The target is a DUF1508 domain-containing protein from Gammaproteobacteria.

Target sequence: MAARYVLSRSGSQFHFVLKAGNNEIILQGERYTTKQNALSGIASVRANSLYEDRYLLKNAVNGQPMFNLMAANGLVIGTSETYTSAGARENAIRSVMTNGPEAPIDDQS

Starting nanobody (VHH), numbered sequentially along the chain: QVQLQESGGGLVQAGGSLRLSCTTSGRTSDVAVFSWFRQAPGEEREFVGAIYKFTGRTDYADSVKGRFTISRDNAKNTFYLQMNSLKTEDTAVYYCAAASYGRAGRPELYDYWGQGTQVTVSS

This is the structural model for those sequences.
């Protein structure tokens, strides 16, 4: 399978995820009121995902590692799932850095 | 909870060299970037340089480029600041710092700080 952004509807809002080649979701976008804003969110992920300094490492309430992808202005533009280890989080970050800049959009909206 | 401890500060003549160490402990897996800052009396804390965990890339303030080098030894949980061609203007308290967010250069983004080590460069 190829890595791709999957753009879909969530009620009256739009949402995207980035899927890796193994079909795992490696990043979730925010929720957007318009399709154009969701597409701009994908463009922001493409522009920022290349840079290691855009990733905020954090832990969920249960202590499991996770991360956010940040735009240059400090806004959150993507959120990971939680992982069982810091190593798994690192692998997911590397996957977002590899796939985020150029993955095509699968528009299912 | 990341703990940071600097060592290696001291008195050195202008033109000389000094190596600072920052020993790290605790949840260092949550750190995205390690950095050095410095603060001279009456001045704001100034970015010196950073090393990024995932790629090992380094960045430096313009004032120290070509003279200072950051490296790390993961087996010893330590990163270093090698300072060469020291100038009296390099006199400051040097701090190591760590952040879970990889943007270097802005001290307000750093979650963990050492106590500082004095470097004094005499003419």
């Amino acid at each position: 399978m190829a890595a791709r952004y999957v753009l879909s509807r969530s009620g009256s809002q739009f949402h995207f995820v980035l899927k890796a080649g193994n079909n795992e979701i490696i990043l979730q976008g925010e929720r957007y009121t318009t399709k154009q804003n969701a597409l701009s969110g994908i463009a922001s992920v493409r522009a920022n995902s290349l840079y290691e300094d855009r990733y905020l490492l954090k832990n969920a309430v249960n202590g499991q590692p996770m991360f956010n992808l940040m735009a240059a202005n400090g806004l959150v533009i993507g959120t990971s799932e939680t992982y069982t280890s810091a190593g798994a989080r690192e692998n997911a970050i590397r996957s977002v850095m590899t796939n985020g800049p150029e993955a095509p959009i699968d528009d299912q909206s | 909870q990341v703990q940071l401890q600097e060592s290696g500060g001291g008195l050195v003549q202008a033109g000389g060299s000094l190596r600072l160490s920052c020993t790290t402990s605790g949840r260092t897996s949550d750190v995205a970037v390690f950095s050095w800052f410095r603060q001279a009396p009456g001045e704001e804390r100034e970015f010196v340089g950073a090393i990024y965990k995932f790629t090992g890339r380094t960045d430096y303030a313009d004032s120290v480029k070509g003279r200072f080098t950051i490296s790390r030894d993961n087996a010893k949980n330590t990163f270093y600041l090698q300072m060469n061609s020291l100038k009296t203007e390099d006199t400051a308290v040097y701090y190591c710092a760590a952040a879970s967010y990889g943007r270097a250069g802005r001290p307000e983004l750093y979650d963990y700080w050492g106590q500082g080590t004095q470097v004094t460069v005499s003419s």

All structures and binding outcomes here are computational predictions, and none has been measured.

What does S100D, in the nanobody's CDR3, do to the starting design? The mutant ranks far worse. Ser100 lies against Leu57 in a target strand, and their backbones share a hydrogen bond. With aspartate there is no reliable model of the complex, possibly because a charged group is hard to accommodate so close to a leucine.

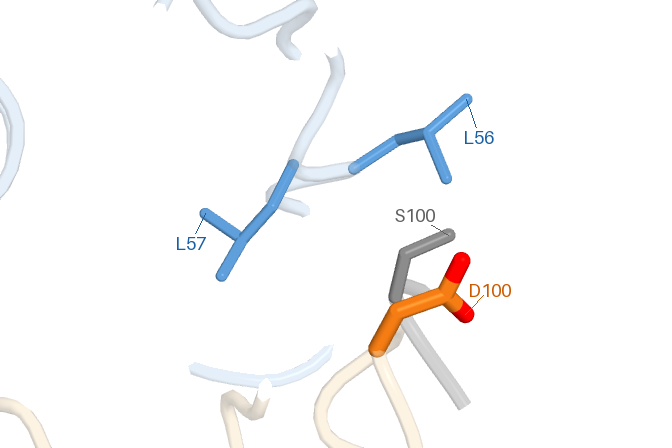
S100D beside target Leu56 and Leu57, with the old side chain in gray, the new one in orange and target residues in blue. Each close-up shows one of several predicted models, with close polar atoms joined by dashes; the description keeps to bonds found in a majority of the models.

How does R103N, also in CDR3, compare with the start? It ranks worse. Binder Arg103 pairs its backbone with that of target Asp53 and forms a hydrogen bond to the backbone of Ala72 in a target loop. The shorter asparagine only grazes Asp53, so having neither bond probably leaves this part of CDR3 less well anchored.

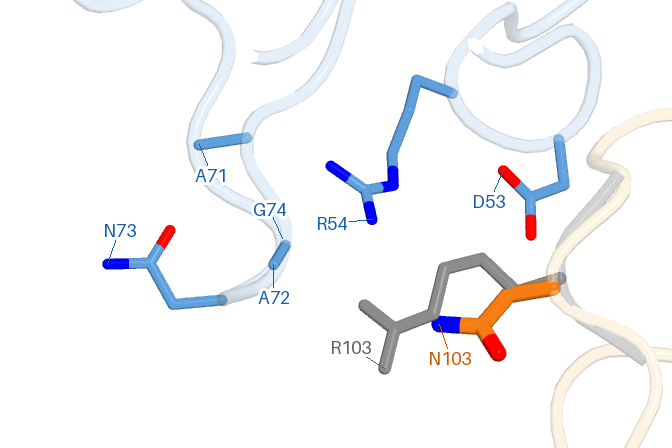
R103N with target Asp53, Arg54 and the stretch from Ala71 to Gly74.

What happens when the starting design takes S100G? Affinity is expected to fall sharply. Glycine could in principle keep the serine's backbone bond to target Leu57, yet the mutant cannot be placed with confidence. Removing the side chain may both cost the packing on Leu57 and make the loop too flexible to stay aligned with the strand.

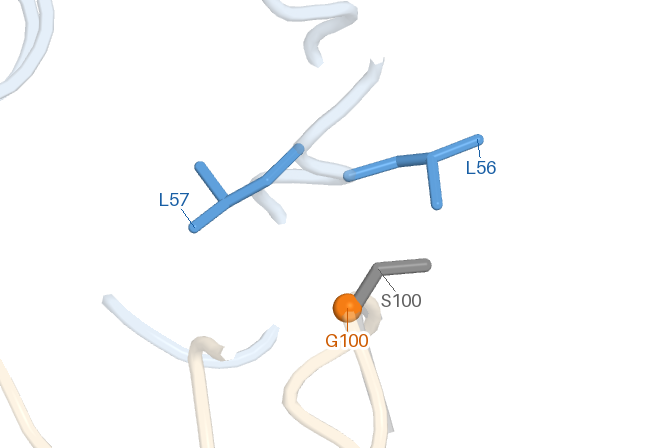
S100G next to target Leu56 and Leu57.

Where does D30T, in CDR1, rank against the start? It comes out far worse. Binder Asp30 forms a hydrogen bond with target Asn59 and a salt bridge with target Arg89, linking a strand to a helix. The mutant has no dependable binding pose. Threonine is neutral and cannot replace the salt bridge, which is a likely reason for the drop.

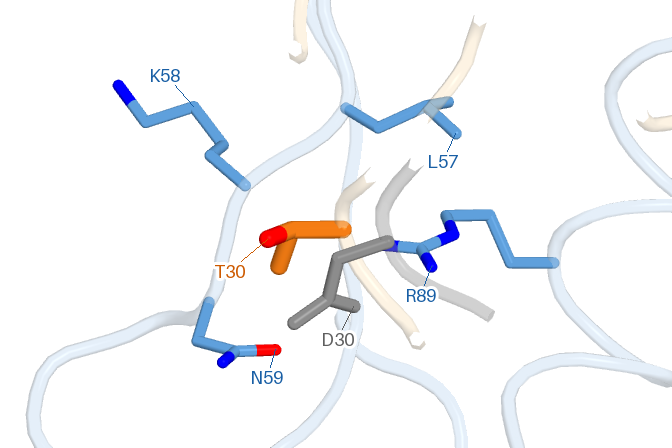
D30T among target Leu57, Lys58, Asn59 and Arg89.

What is the effect of G102D in CDR3? This mutant ranks far worse than the start, which remains the running best. Binder Gly102 makes only slight contact with target Asp53 and Tyr55, and the aspartate version yields no convincing complex. There may be little room for a side chain here, and a new negative charge could also be repelled by Asp53.

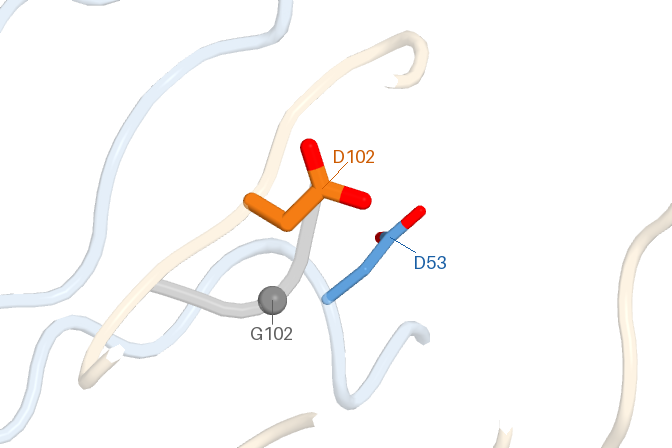
G102D near target Asp53.

How does the start respond to K53R in CDR2? The mutation is expected to enhance affinity, and the mutant becomes the running best. Binder Lys53 has no consistent partner, whereas arginine just reaches Glu90 on a target helix. Elsewhere, binder Arg27 gains a hydrogen bond to target Asn59, and binder Tyr52 stops packing against target Asp53. Arginine's longer reach toward an acidic residue may help, though so light a contact does not fully explain the gain.

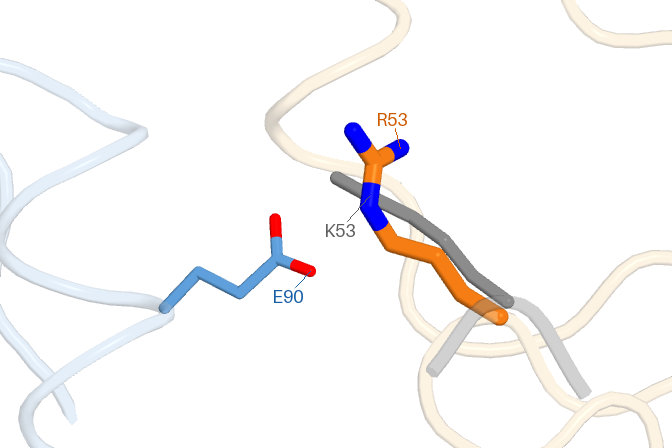
K53R with target Glu90.

With K53R carried forward, what does S100Y do? It ranks far worse than the running best. The serine's backbone bond and packing with target Leu57 give way to a complex too uncertain to interpret. Paired backbones sit close together, so a tyrosine ring plausibly has nowhere to go without pushing them apart.

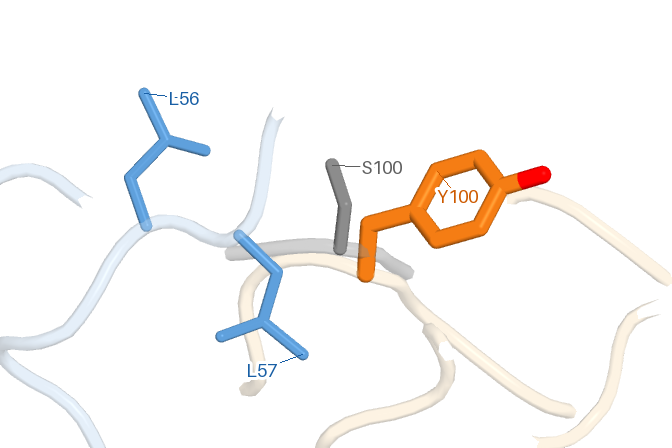
S100Y alongside target Leu56 and Leu57.

What comes of adding Y101W, in CDR3, to the K53R design? It is expected to reduce affinity. Binder Tyr101 nestles among target Arg54, Tyr55, Leu56 and Met70. Tryptophan keeps Leu56 and Met70, adds target Gly74 and forms a hydrogen bond to the backbone of target Asp53, but gives up Arg54 and Tyr55. The larger ring seems to sit differently in this patch, and its new contacts apparently do not repay the lost ones.

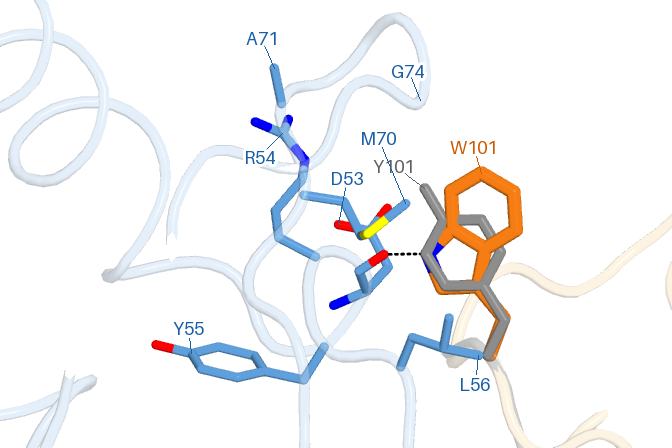
Y101W with target Asp53 through Leu56, Met70, Ala71 and Gly74.

How does Y52W, in CDR2, fare on the same background? The mutant ranks worse. Binder Tyr52 rests on target Glu52, and tryptophan covers both Glu52 and Asp53. However, the backbone hydrogen bond that binder Gly102 makes with target Tyr55 in the running best disappears. Extra bulk in CDR2 may therefore disturb the way CDR3 meets the target strand.

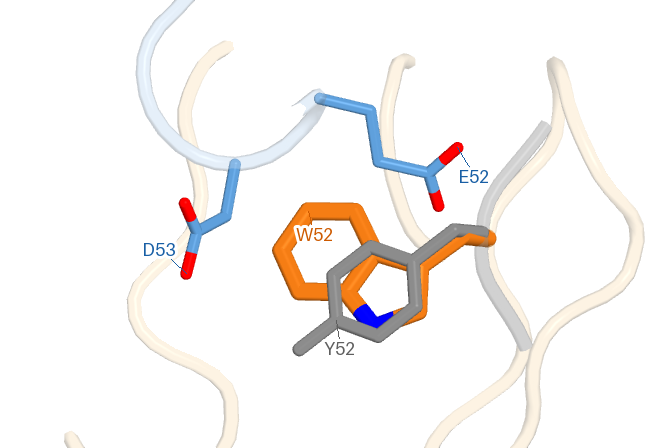
Y52W beside target Glu52 and Asp53.

What if the K53R design takes R103F? Predicted affinity is reduced. Phenylalanine lies against target Asp53 and Arg54, but makes neither the arginine's backbone pairing with Asp53 nor its bond to target Ala72. Binder Gly102 also loses its backbone bond to target Tyr55. Aromatic packing appears to be a poor exchange for this set of hydrogen bonds.

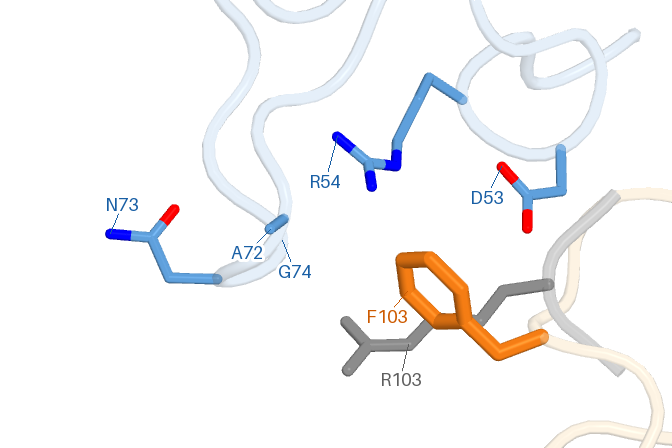
R103F with target Asp53, Arg54, Ala72, Asn73 and Gly74.

Where does S29W, in CDR1, place relative to the running best? It ranks better and is kept, giving S29W+K53R. Binder Ser29 makes a backbone hydrogen bond to target Arg89. Tryptophan preserves that bond and also settles against Ala86 in the same target helix. The gain probably comes from covering a small nonpolar surface that serine leaves unused.

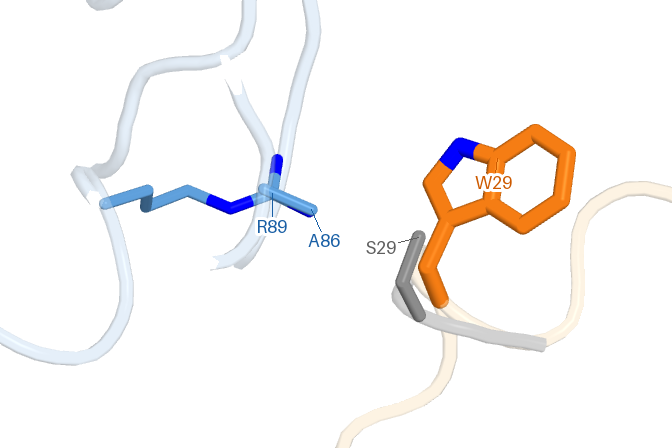
S29W next to target Ala86 and Arg89.

How does Y101W behave once Trp29 is present? It ranks worse than S29W+K53R. As before, tryptophan holds on to target Leu56 and Met70, while trading Arg54 and Tyr55 for Gly74 and a bond to the Asp53 backbone. The repeated pattern suggests that the preference for tyrosine is local and does not depend on the change in CDR1.

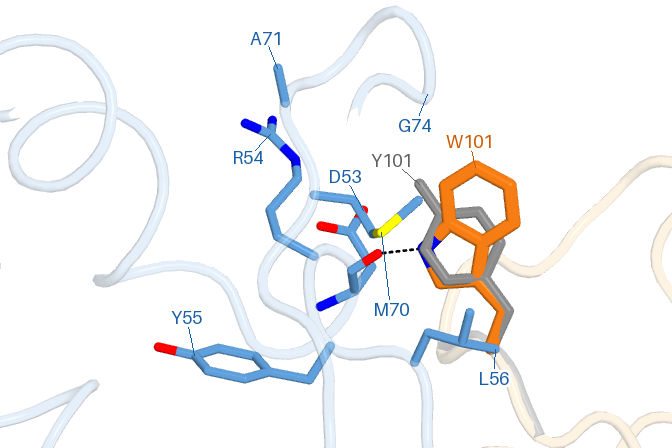
Y101W amid target Asp53, Arg54, Tyr55, Leu56, Met70 and Gly74.

What does F54E, in CDR2, do to S29W+K53R? It is expected to reduce affinity greatly. Binder Phe54 packs against target Leu57, Glu90 and Ile93, where strand and helix meet, and makes a backbone hydrogen bond to target Arg94. No trustworthy pose emerges with glutamate. A likely cause is that it brings a negative charge to a partly hydrophobic site that already borders the acidic Glu90.

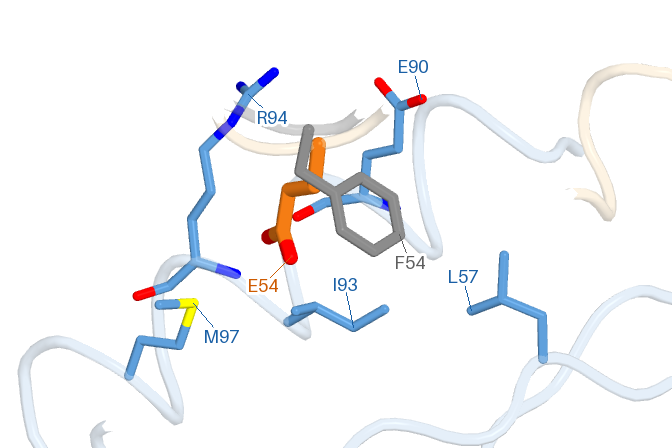
F54E with target Leu57, Glu90, Ile93, Arg94 and Met97.

And what does F54I do at that position? This mutant ranks better, making S29W+K53R+F54I the running best. Isoleucine retains the packing on target Glu90 and Ile93 and the bond to Arg94, and adds packing on Arg94 and a backbone hydrogen bond to target Glu52. It loses target Leu57, against which binder Ser100 also stops packing. A smaller, branched hydrophobic group may let CDR2 sit more snugly against the helices.

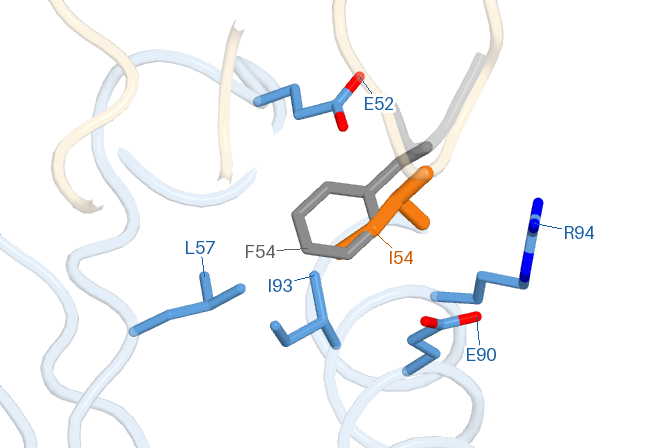
F54I among target Glu52, Leu57, Glu90, Ile93 and Arg94.

What follows from adding G105R in CDR3? The mutation is expected to enhance affinity and is carried forward, so the running best is now S29W+K53R+F54I+G105R. Neither glycine nor arginine at binder position 105 touches the target consistently, so the contacts do not explain the result. An effect on loop shape or overall charge is possible but speculative.

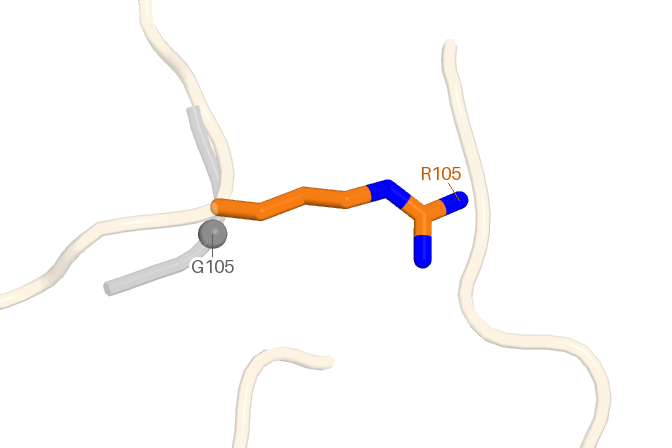
G105R, with no target residue near enough to be drawn.

How does I54E compare with this running best? It ranks far worse. In this background, binder Ile54 leans on target Glu90 and Arg94 and keeps its backbone bond to Arg94. Glutamate again leaves the binding arrangement uncertain. Since it fares badly in place of either phenylalanine or isoleucine, the site appears to favor a nonpolar side chain over an acidic one.

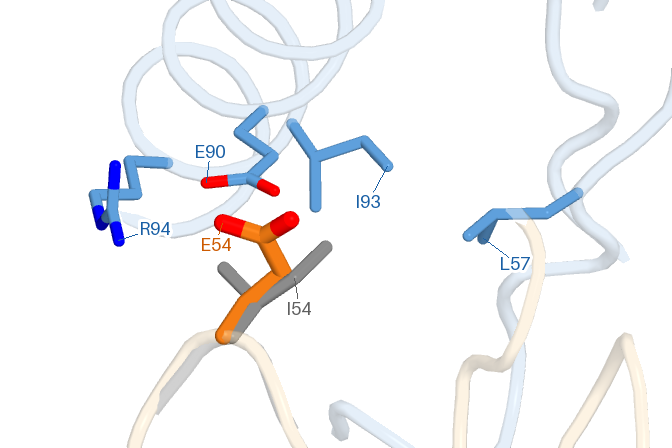
I54E laid onto the earlier design's pose, with target Leu57, Glu90, Ile93 and Arg94.

What is the outcome of Y101H on the running best? A large reduction in affinity is predicted. Where binder Tyr101 packs against target Arg54, Tyr55, Leu56 and Met70, histidine only brushes Tyr55, Leu56 and Met70. Its smaller, more polar ring probably fills the patch poorly. Together with the tryptophan mutants, this suggests that ring size and shape matter, and that being aromatic is not enough.

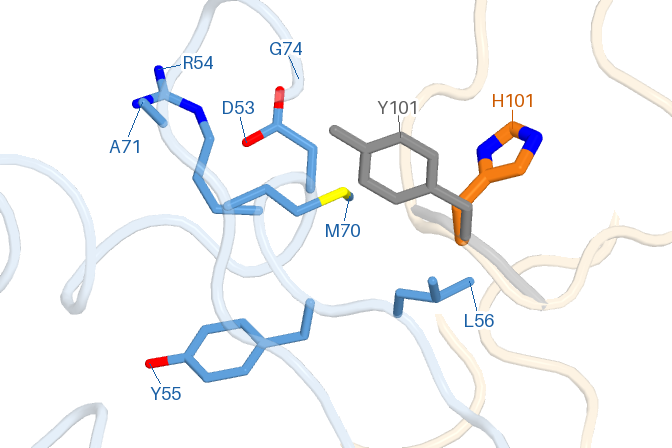
Y101H beside target Arg54, Tyr55, Leu56, Met70 and their neighbors.

Where does S100W rank on that same design? It ranks far worse. Binder Ser100 here both packs against target Leu57 and pairs with its backbone, while the tryptophan mutant has no credible docked position. Crowding is the likely cause, as with tyrosine. Given that glycine and aspartate also do badly, the position seems to need a side chain, but a small and uncharged one.

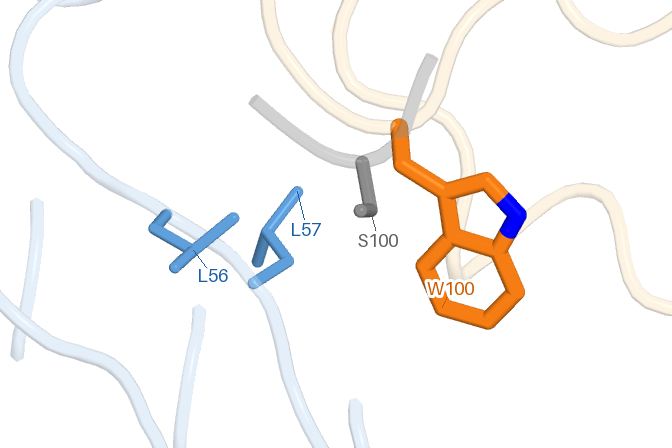
S100W near target Leu56 and Leu57.

How does the running best respond to R103L? The mutant ranks about the same, and the mutation is not kept. In this background, binder Arg103 packs against target Asp53 and bonds to the backbone of target Ala72. Leucine keeps the packing and exchanges the Ala72 bond for a backbone pairing with Asp53, while binder Thr55 loses contact with target Met97. The positive charge thus looks dispensable here. Asparagine and phenylalanine, tried on earlier backgrounds, make neither hydrogen bond, which may account for the difference.

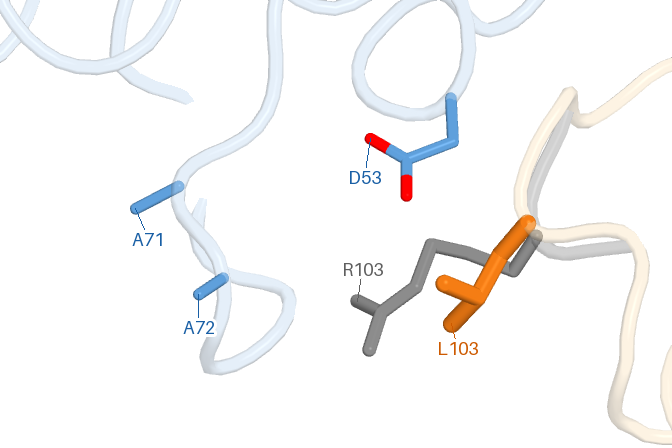
R103L with target Asp53, Ala71 and Ala72.

The best design overall is S29W+K53R+F54I+G105R. It ranks far better than the start, and its interface is predicted with confidence.

Its sequence is: QVQLQESGGGLVQAGGSLRLSCTTSGRTWDVAVFSWFRQAPGEEREFVGAIYRITGRTDYADSVKGRFTISRDNAKNTFYLQMNSLKTEDTAVYYCAAASYGRARRPELYDYWGQGTQVTVSS

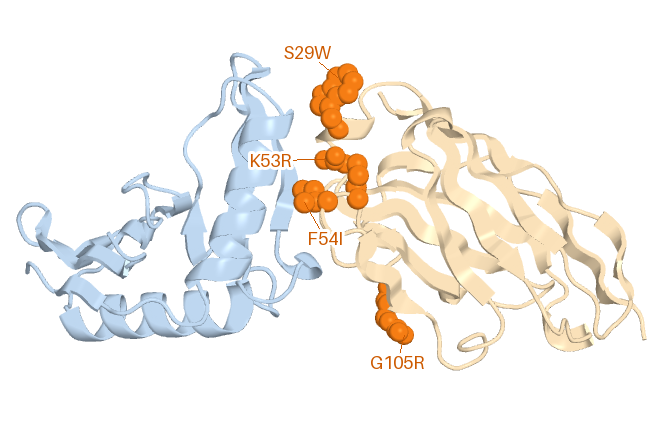
The whole final complex, with the target in pale blue, the binder in pale orange and the side chains that differ from the start as orange spheres.

Against this target, the predictions favor a binder whose CDR3 runs along the target strand, with backbone bonds from binder Ser100 to target Leu57 and from binder Gly102 to target Tyr55. Those positions do best as serine and glycine. Between them, Tyr101 suits the target patch of Arg54, Tyr55, Leu56 and Met70 better than a larger or smaller ring. Binder position 103 accepts arginine or leucine, each modelled with a hydrogen bond to the target backbone.

In CDR1, the predictions favor an acidic Asp30 facing target Asn59 and Arg89, and a broad Trp29 over target Ala86. In CDR2, they favor a hydrophobic residue at position 54 against the target helix, with isoleucine ahead of phenylalanine. Binder Arg53 forms a salt bridge with target Glu90 in the final model, despite lying near the like-charged target Arg89. Binder Tyr52, Thr55 and Arg57 gather around target Glu52, with Arg57 supplying a salt bridge. Arginine is also preferred at binder position 105, for reasons the contacts do not reveal.

The binder changes to avoid, by these predictions, are acidic side chains at positions 54, 100 and 102, glycine or large rings at 100, threonine in place of Asp30, tryptophan at 52 or 101, histidine at 101, and asparagine or phenylalanine at 103.